Designing an antibody Fv against archease

The target is archease from an Elusimicrobiota bacterium, possibly a single domain of it.

Target sequence: MKRFEVVEHTADVGILVYGKNLPELFENAPFGMFSILVEDLLEKVKPLEKIEIQVDGVDFESLLVNFLNELVFLFSARKMLFVDFKVLSLEKYFVKAEVFGEKIDPTRHKLNFEIKSATYHNLKIEKVDDTWRCQIIFDV

Starting Fv: VH: QVQLVESGGGLIQPGGSLRLSCAASGFKVSKLGMSWVRQAPGKGLEWVSVITILSTIHYADSVKGRFTISRDNSKNTLYLQMNSLRAEDTAVYYCARGKKGQPGLAYWGQGTLVTVSS VL: QSALTQPPSASGSPGQSVTISCTGTSSDIGNYDYVSWYQQHPGKAPKLMIYEVSNRPSGVPDRFSGSKSGNTASLTVSGLQAEDEADYYCSSHILETGAYVFGGGTKLTVL

This is the structural model for those sequences.
Amino acid sequence: MKRFEVVEHTADVGILVYGKNLPELFENAPFGMFSILVEDLLEKVKPLEKIEIQVDGVDFESLLVNFLNELVFLFSARKMLFVDFKVLSLEKYFVKAEVFGEKIDPTRHKLNFEIKSATYHNLKIEKVDDTWRCQIIFDV
Amino acid sequence: QVQLVESGGGLIQPGGSLRLSCAASGFKVSKLGMSWVRQAPGKGLEWVSVITILSTIHYADSVKGRFTISRDNSKNTLYLQMNSLRAEDTAVYYCARGKKGQPGLAYWGQGTLVTVSS
Amino acid sequence: QSALTQPPSASGSPGQSVTISCTGTSSDIGNYDYVSWYQQHPGKAPKLMIYEVSNRPSGVPDRFSGSKSGNTASLTVSGLQAEDEADYYCSSHILETGAYVFGGGTKLTVL
Repeated sequence: MKRFEVVEHTADVGILVYGKNLPELFENAPFGMFSILVEDLLEKVKPLEKIEIQVDGVDFESLLVNFLNELVFLFSARKMLFVDFKVLSLEKYFVKAEVFGEKIDPTRHKLNFEIKSATYHNLKIEKVDDTWRCQIIFDV
Repeated sequence: QVQLVESGGGLIQPGGSLRLSCAASGFKVSKLGMSWVRQAPGKGLEWVSVITILSTIHYADSVKGRFTISRDNSKNTLYLQMNSLRAEDTAVYYCARGKKGQPGLAYWGQGTLVTVSS
Repeated sequence: QSALTQPPSASGSPGQSVTISCTGTSSDIGNYDYVSWYQQHPGKAPKLMIYEVSNRPSGVPDRFSGSKSGNTASLTVSGLQAEDEADYYCSSHILETGAYVFGGGTKLTVL
């Protein structure tokens, strides 16, 4: 099953994320986000450091946005890139995860753009047949 | 305010080449994706090419190998290089882009006419 | 790339509603929400009327509405006015190939 597809419009950039269940959707969303942010993510970013993330929300959509925007904060303020994501628990409406990555190294990491935030634009977590999916549009 | 102004159209013989320009104002072409769309006289709209925010390029099958989309960030201009022109390439050529948060082509130029005729 | 199929013409009297269909496949319409609709008056550039199946840009009257069912998207123009007489095009972004496609267009006549 495909983890995500890139959503490329002329004025927007985003991803369409898939998962067999909600925890997998929550793992694949940040993977997709960093995959469009960094050229050759799997090849160039090493899972050298682990960071635990705990966020809450008021529904699963806000929970996902808060989770992604915590990672955007770590990218922008702490200069971190992440390549691997493990959801340890996901409840209504709380997520605990481990994320793995390293500090940005300009000699190895090429960024396509800066991400300011994940947005709520037409954000809906839905199950289509047996697959969960969600489109996420980024503010860049 | 966003403005798009196409130029470079004209009369050309089959097999010839022509370069269209789309001068942009009110935004940076380096920061957004843009499309070329054409319309043959009395006919419908046909998408030609896009260059995306990620600089990914796609072409319609009818123009692959003959047309090249590019942009020059220092001149804030989008280009369409058209080679090996055919009669069926006769059309008004529009440049267009979307508006942030609205994936569709919200901004259009007025178009430039390309006529391919012997 | 597959073309989207629209009726070549549609008509209605002032005040009535008209629906224009746009039929494709699961890969361009059915599985994705990237349908747009454009209005074009003679000699003018197209104007975006609907994006993402059913959303209206600012300045587009709410009598223009969009929807889809299965592989068919629809544009409904209610409360028809003389100014609505124009050509209408649907389009979709085919995410799997990165290509875009337009329908053949529908000439709407206000009787």

The site centers on target residues E5 to V13, which run from a strand into a loop, and extends to nearby strands and loops. Binder residues are marked HC (heavy chain) or LC (light chain), and numbering is sequential along each chain. Every structure and binding effect here is computed, not measured. Each trial changes the current lead, the best design so far, and is compared with it.

Trial 1. What does LC E96W do in CDR-L3? Prediction: It is strongly disfavored by the calculation. The glutamate only grazes target E5, and with tryptophan the complex cannot be modelled with confidence. The bulky ring may disturb the loop, but no contacts are available to confirm this.

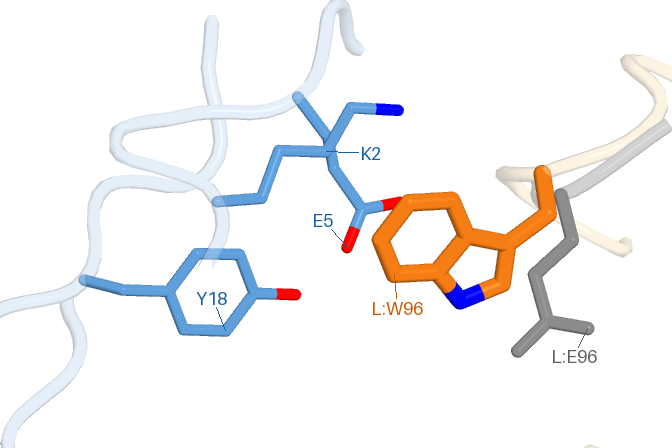
LC E96W near target K2, E5 and Y18, with the old side chain gray, the new one orange and target residues blue. These views use one predicted model apiece and draw its polar contacts as dashes; the text counts only contacts that most of the models share.

Trial 2. How does LC Y34F fare in CDR-L1? Prediction: The modelled interaction is essentially unchanged, so the current lead stays. Tyrosine rests against target H9 and hydrogen-bonds to Q135. Phenylalanine gives up that bond but lies against both H9 and V7, suggesting that the hydroxyl is dispensable.

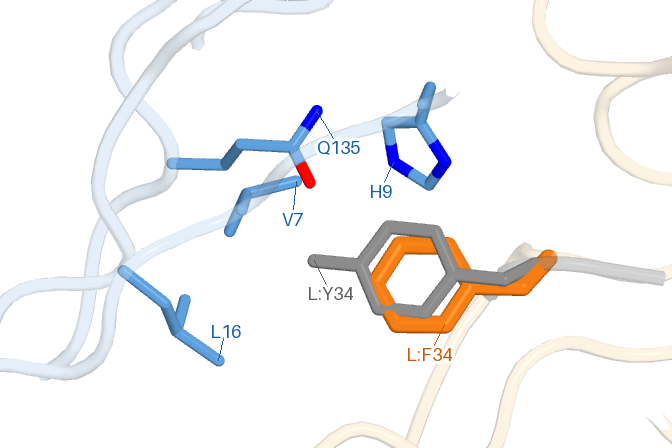
LC Y34F with target V7, H9, L16 and Q135.

Trial 3. What follows from LC Y32H, also in CDR-L1? Prediction: The modelled interaction gets weaker. Tyrosine leans on target L16, whereas histidine makes no lasting contact. HC T56 also loses its hydrogen bond to target E8, and LC L95 leaves target E5. A smaller, more polar ring probably covers the hydrophobic leucine poorly.

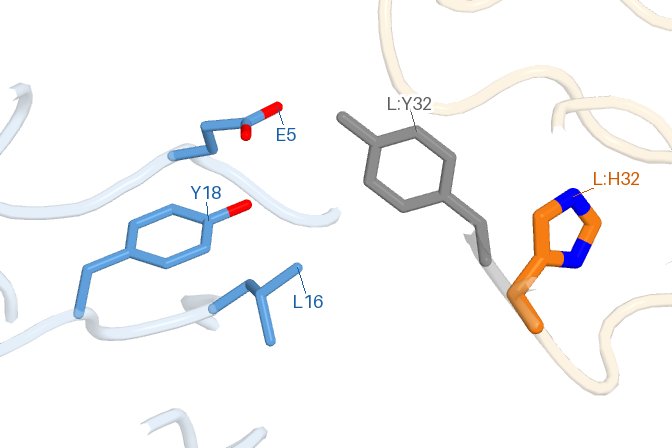
LC Y32H with target E5, L16 and Y18.

Trial 4. What is the effect of HC G98I in CDR-H3? Prediction: This change is computed to be highly unfavorable. The glycine backbone hydrogen-bonds to target T10, while isoleucine yields no reliable binding arrangement. Such a close backbone approach may leave no room for a branched side chain.

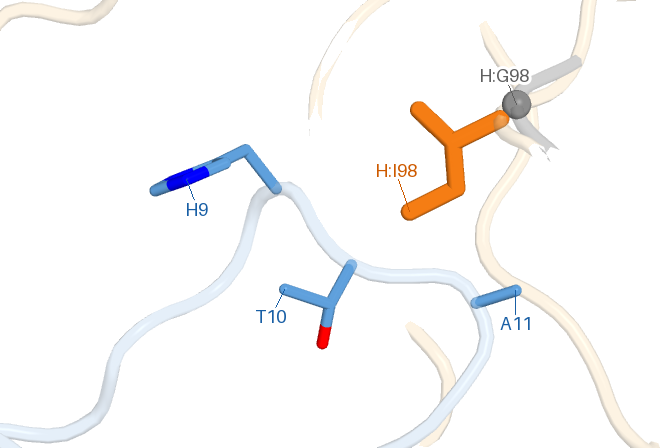
HC G98I with target H9, T10 and A11.

Trial 5. How does LC N55D compare, in CDR-L2? Prediction: It is about level by the score and is not adopted. Asparagine and aspartate both merely brush target N122, so this peripheral position seems indifferent to the added charge. The HC T56 hydrogen bond to target E8 disappears at no evident cost.

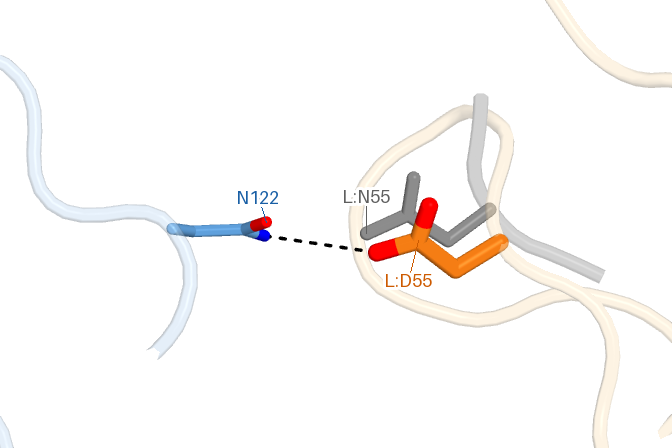
LC N55D beside target N122.

Trial 6. What happens with HC K99F in CDR-H3? Prediction: The variant underperforms badly in silico. Lysine has only glancing contact with target A11 and D12, yet phenylalanine leaves the docking uncertain. The contacts do not explain this, though a flexible, charged side chain may suit the loop better than a rigid ring.

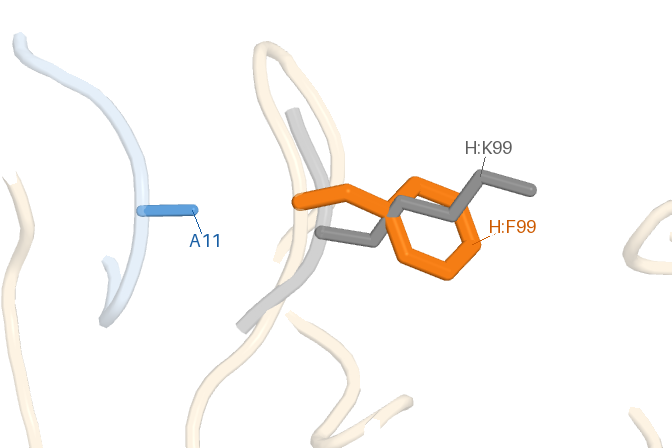
HC K99F beside target A11.

Trial 7. What does LC Y34L do? Prediction: It is far inferior by the score. Tyrosine touches target H9 and bonds to Q135, but leucine gives no trustworthy model of the complex. Since phenylalanine is tolerated, the flat ring probably supplies something that hydrophobicity alone does not.

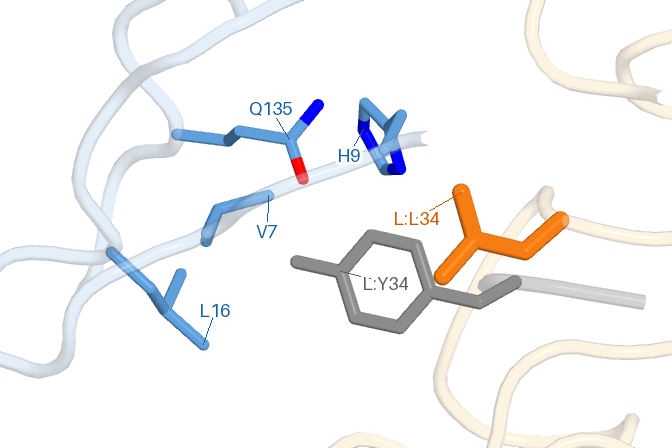
LC Y34L with target V7, H9, L16 and Q135.

Trial 8. How does LC H93W fare in CDR-L3? Prediction: It is favored by the calculation and becomes the current lead. Histidine hardly reaches target E8 and H9, while tryptophan settles against V7 and E8. The broader ring likely covers more of this strand, outweighing the loss of the HC I53 contact with target D12 and the HC T56 bond to E8.

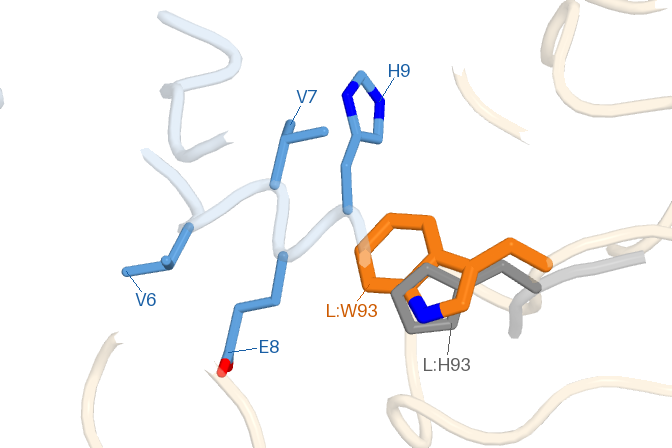
LC H93W with target V6, V7, E8 and H9.

Trial 9. What follows from LC L95D in CDR-L3? Prediction: The modelled interaction gets much weaker. Leucine lies against target E5, and with aspartate the Fv has no dependable placement. Losing a nonpolar surface and putting a negative charge beside a glutamate could both contribute.

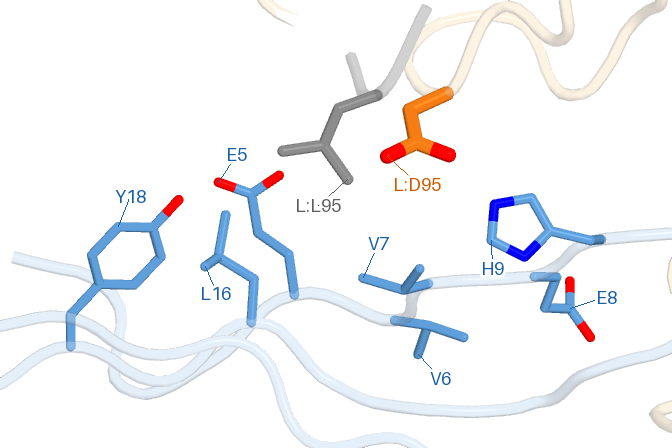
LC L95D with target E5 to H9, L16 and Y18.

Trial 10. What is the effect of HC L105W in CDR-H3? Prediction: It outperforms the current lead in silico and is carried forward alongside LC H93W. Leucine scarcely meets target T10, whereas tryptophan presses against it, probably filling spare space. The HC L54 backbone and HC T56 gain hydrogen bonds to target E8. HC K100 trades its salt bridge with target D139 for contact with A11, and LC Y34 loses touch with target V7.

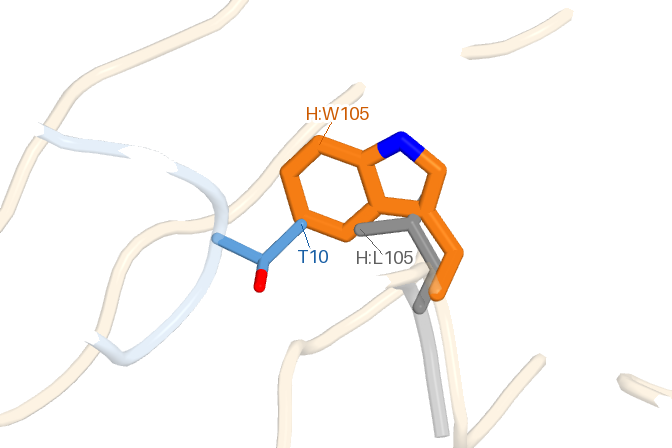
HC L105W beside target T10.

Trial 11. What happens with HC G104F in CDR-H3? Prediction: The calculation disfavors it heavily. Glycine's backbone hydrogen bond to target T10 gives way to a ring against H9. Also lost are the HC L54 bond to target E8, the LC Y100 bond to H9 and the HC K100 contact with A11, although that lysine regains D139. The added bulk seems to disrupt a close fit.

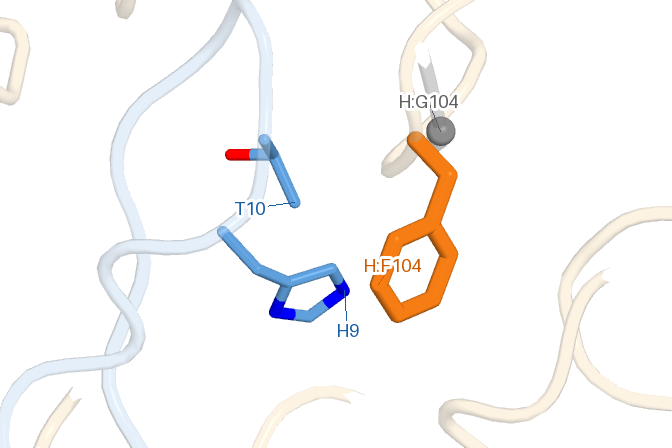
HC G104F with target H9 and T10.

Trial 12. How does HC G33K compare, in CDR-H1? Prediction: By the score, it is markedly inferior. Glycine makes a backbone-to-backbone hydrogen bond with target T10. Lysine instead lies along E8, H9 and T10 and bonds to their backbone. HC T56 and HC P103 gain packing, and HC K100 swaps target A11 for D139, but HC L54 lets go of target E8. The new contacts apparently cannot repay the lost backbone pairing and the likely cost of burying a charge.

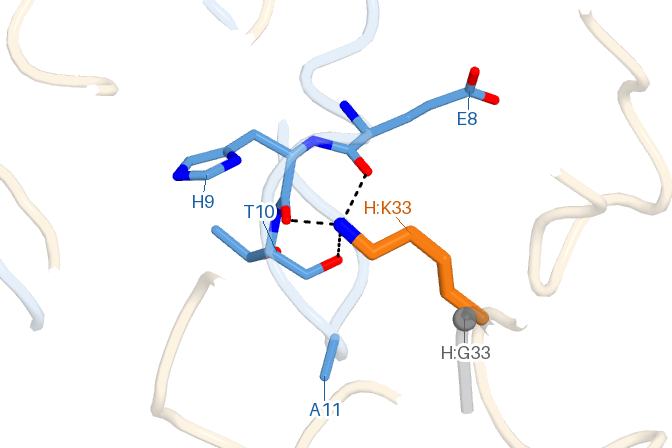
HC G33K with target E8, H9, T10 and A11.

Trial 13. What does LC W93E do? Prediction: It underperforms in silico. Tryptophan now spans target V7, E8 and H9, while glutamate touches and hydrogen-bonds to H9 alone. HC I53 and LC Y34 gain bonds, but HC T56, LC N31 and LC Y32 lose their links to target E8, R133 and L16, respectively. As with histidine, a smaller polar side chain seems to cover the strand less well.

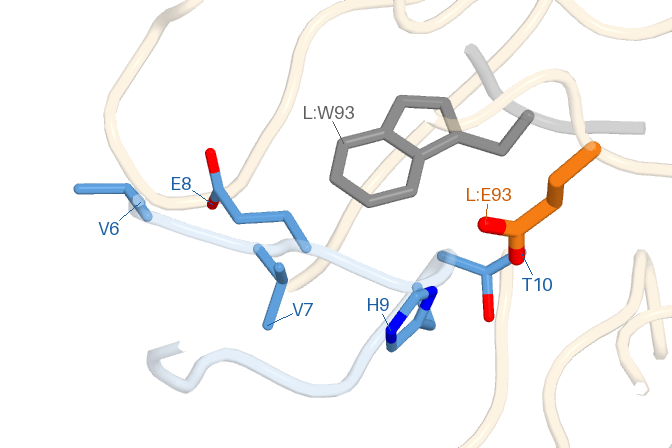
LC W93E with target V6 to T10.

Trial 14. What follows from LC Y100N in CDR-L3? Prediction: The change is computed to be unfavorable. Tyrosine nestles against target H9 and T10, hydrogen-bonding to H9 and the T10 backbone. Asparagine keeps no consistent contact, presumably because it is too short.

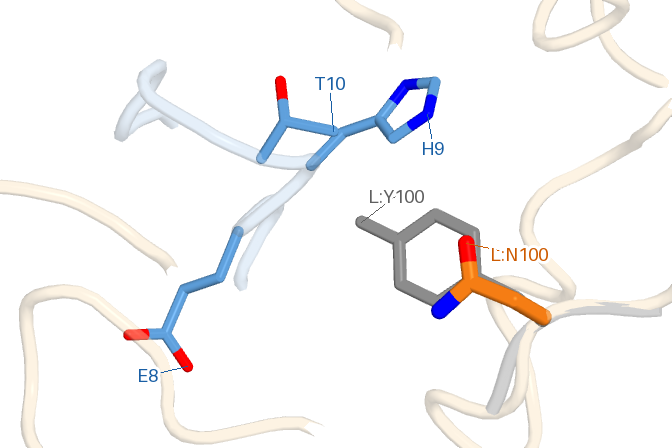
LC Y100N with target E8, H9 and T10.

Trial 15. How does LC Y34Q fare? Prediction: The modelled interaction weakens. Tyrosine rests on target H9 and bonds to Q135. Glutamine still touches H9 and bonds to it instead, while HC T56 loses its bond to target E8. Taken with phenylalanine and leucine, this suggests that the aromatic ring matters more than hydrogen bonding here.

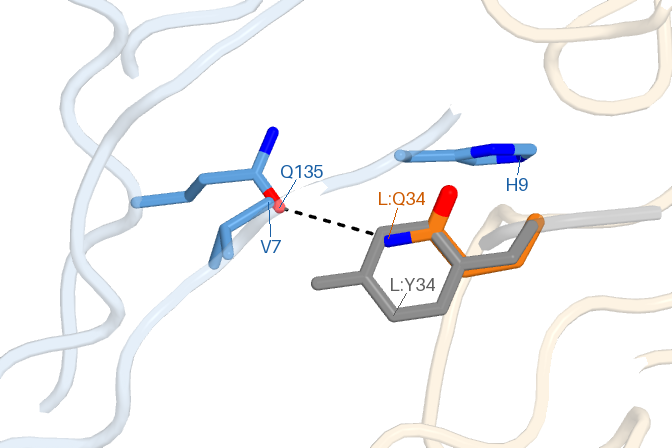
LC Y34Q with target V7, H9 and Q135.

The best design overall carries LC H93W/HC L105W. It is far superior to the start by the score, and its predicted interface is moderately confident.

Final Fv: VH: QVQLVESGGGLIQPGGSLRLSCAASGFKVSKLGMSWVRQAPGKGLEWVSVITILSTIHYADSVKGRFTISRDNSKNTLYLQMNSLRAEDTAVYYCARGKKGQPGWAYWGQGTLVTVSS VL: QSALTQPPSASGSPGQSVTISCTGTSSDIGNYDYVSWYQQHPGKAPKLMIYEVSNRPSGVPDRFSGSKSGNTASLTVSGLQAEDEADYYCSSWILETGAYVFGGGTKLTVL

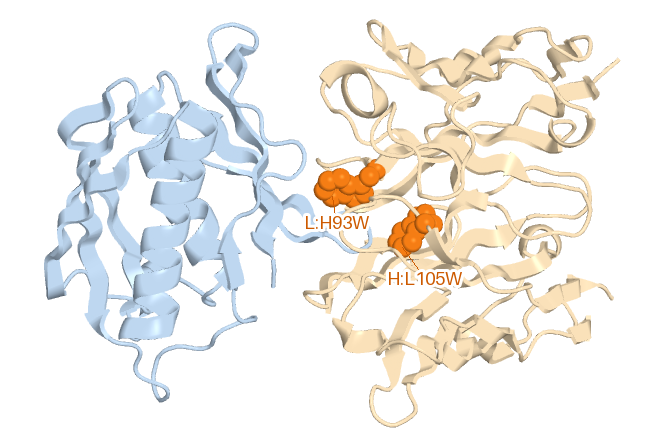
The final complex, with the target pale blue, the binder pale orange and side chains that differ from the start as orange spheres.

For this target, the predictions favor aromatic cover along V7 to T10. That means tryptophan at LC 93 and HC 105, tyrosine at LC 100, and tyrosine or phenylalanine at LC 34. At the edge of this patch, they favor keeping LC Y32 against target L16 and LC L95 against target E5. The HC T52 bond to target E8 and the LC E52 bonds to target H121 and N122 appear in both the starting and final models, but neither position is tested.

The predictions also favor glycine at HC 33, 98 and 104, where the backbone comes close to target T10. They argue against bulk at those positions, smaller polar replacements for the aromatic residues, and a negative charge at LC 95. Light contact does not guarantee room for a ring, as LC 96 and HC 99 show. Nor do new hydrogen bonds or a salt bridge to target D139 ensure better predicted binding when they cost packing or close backbone contact.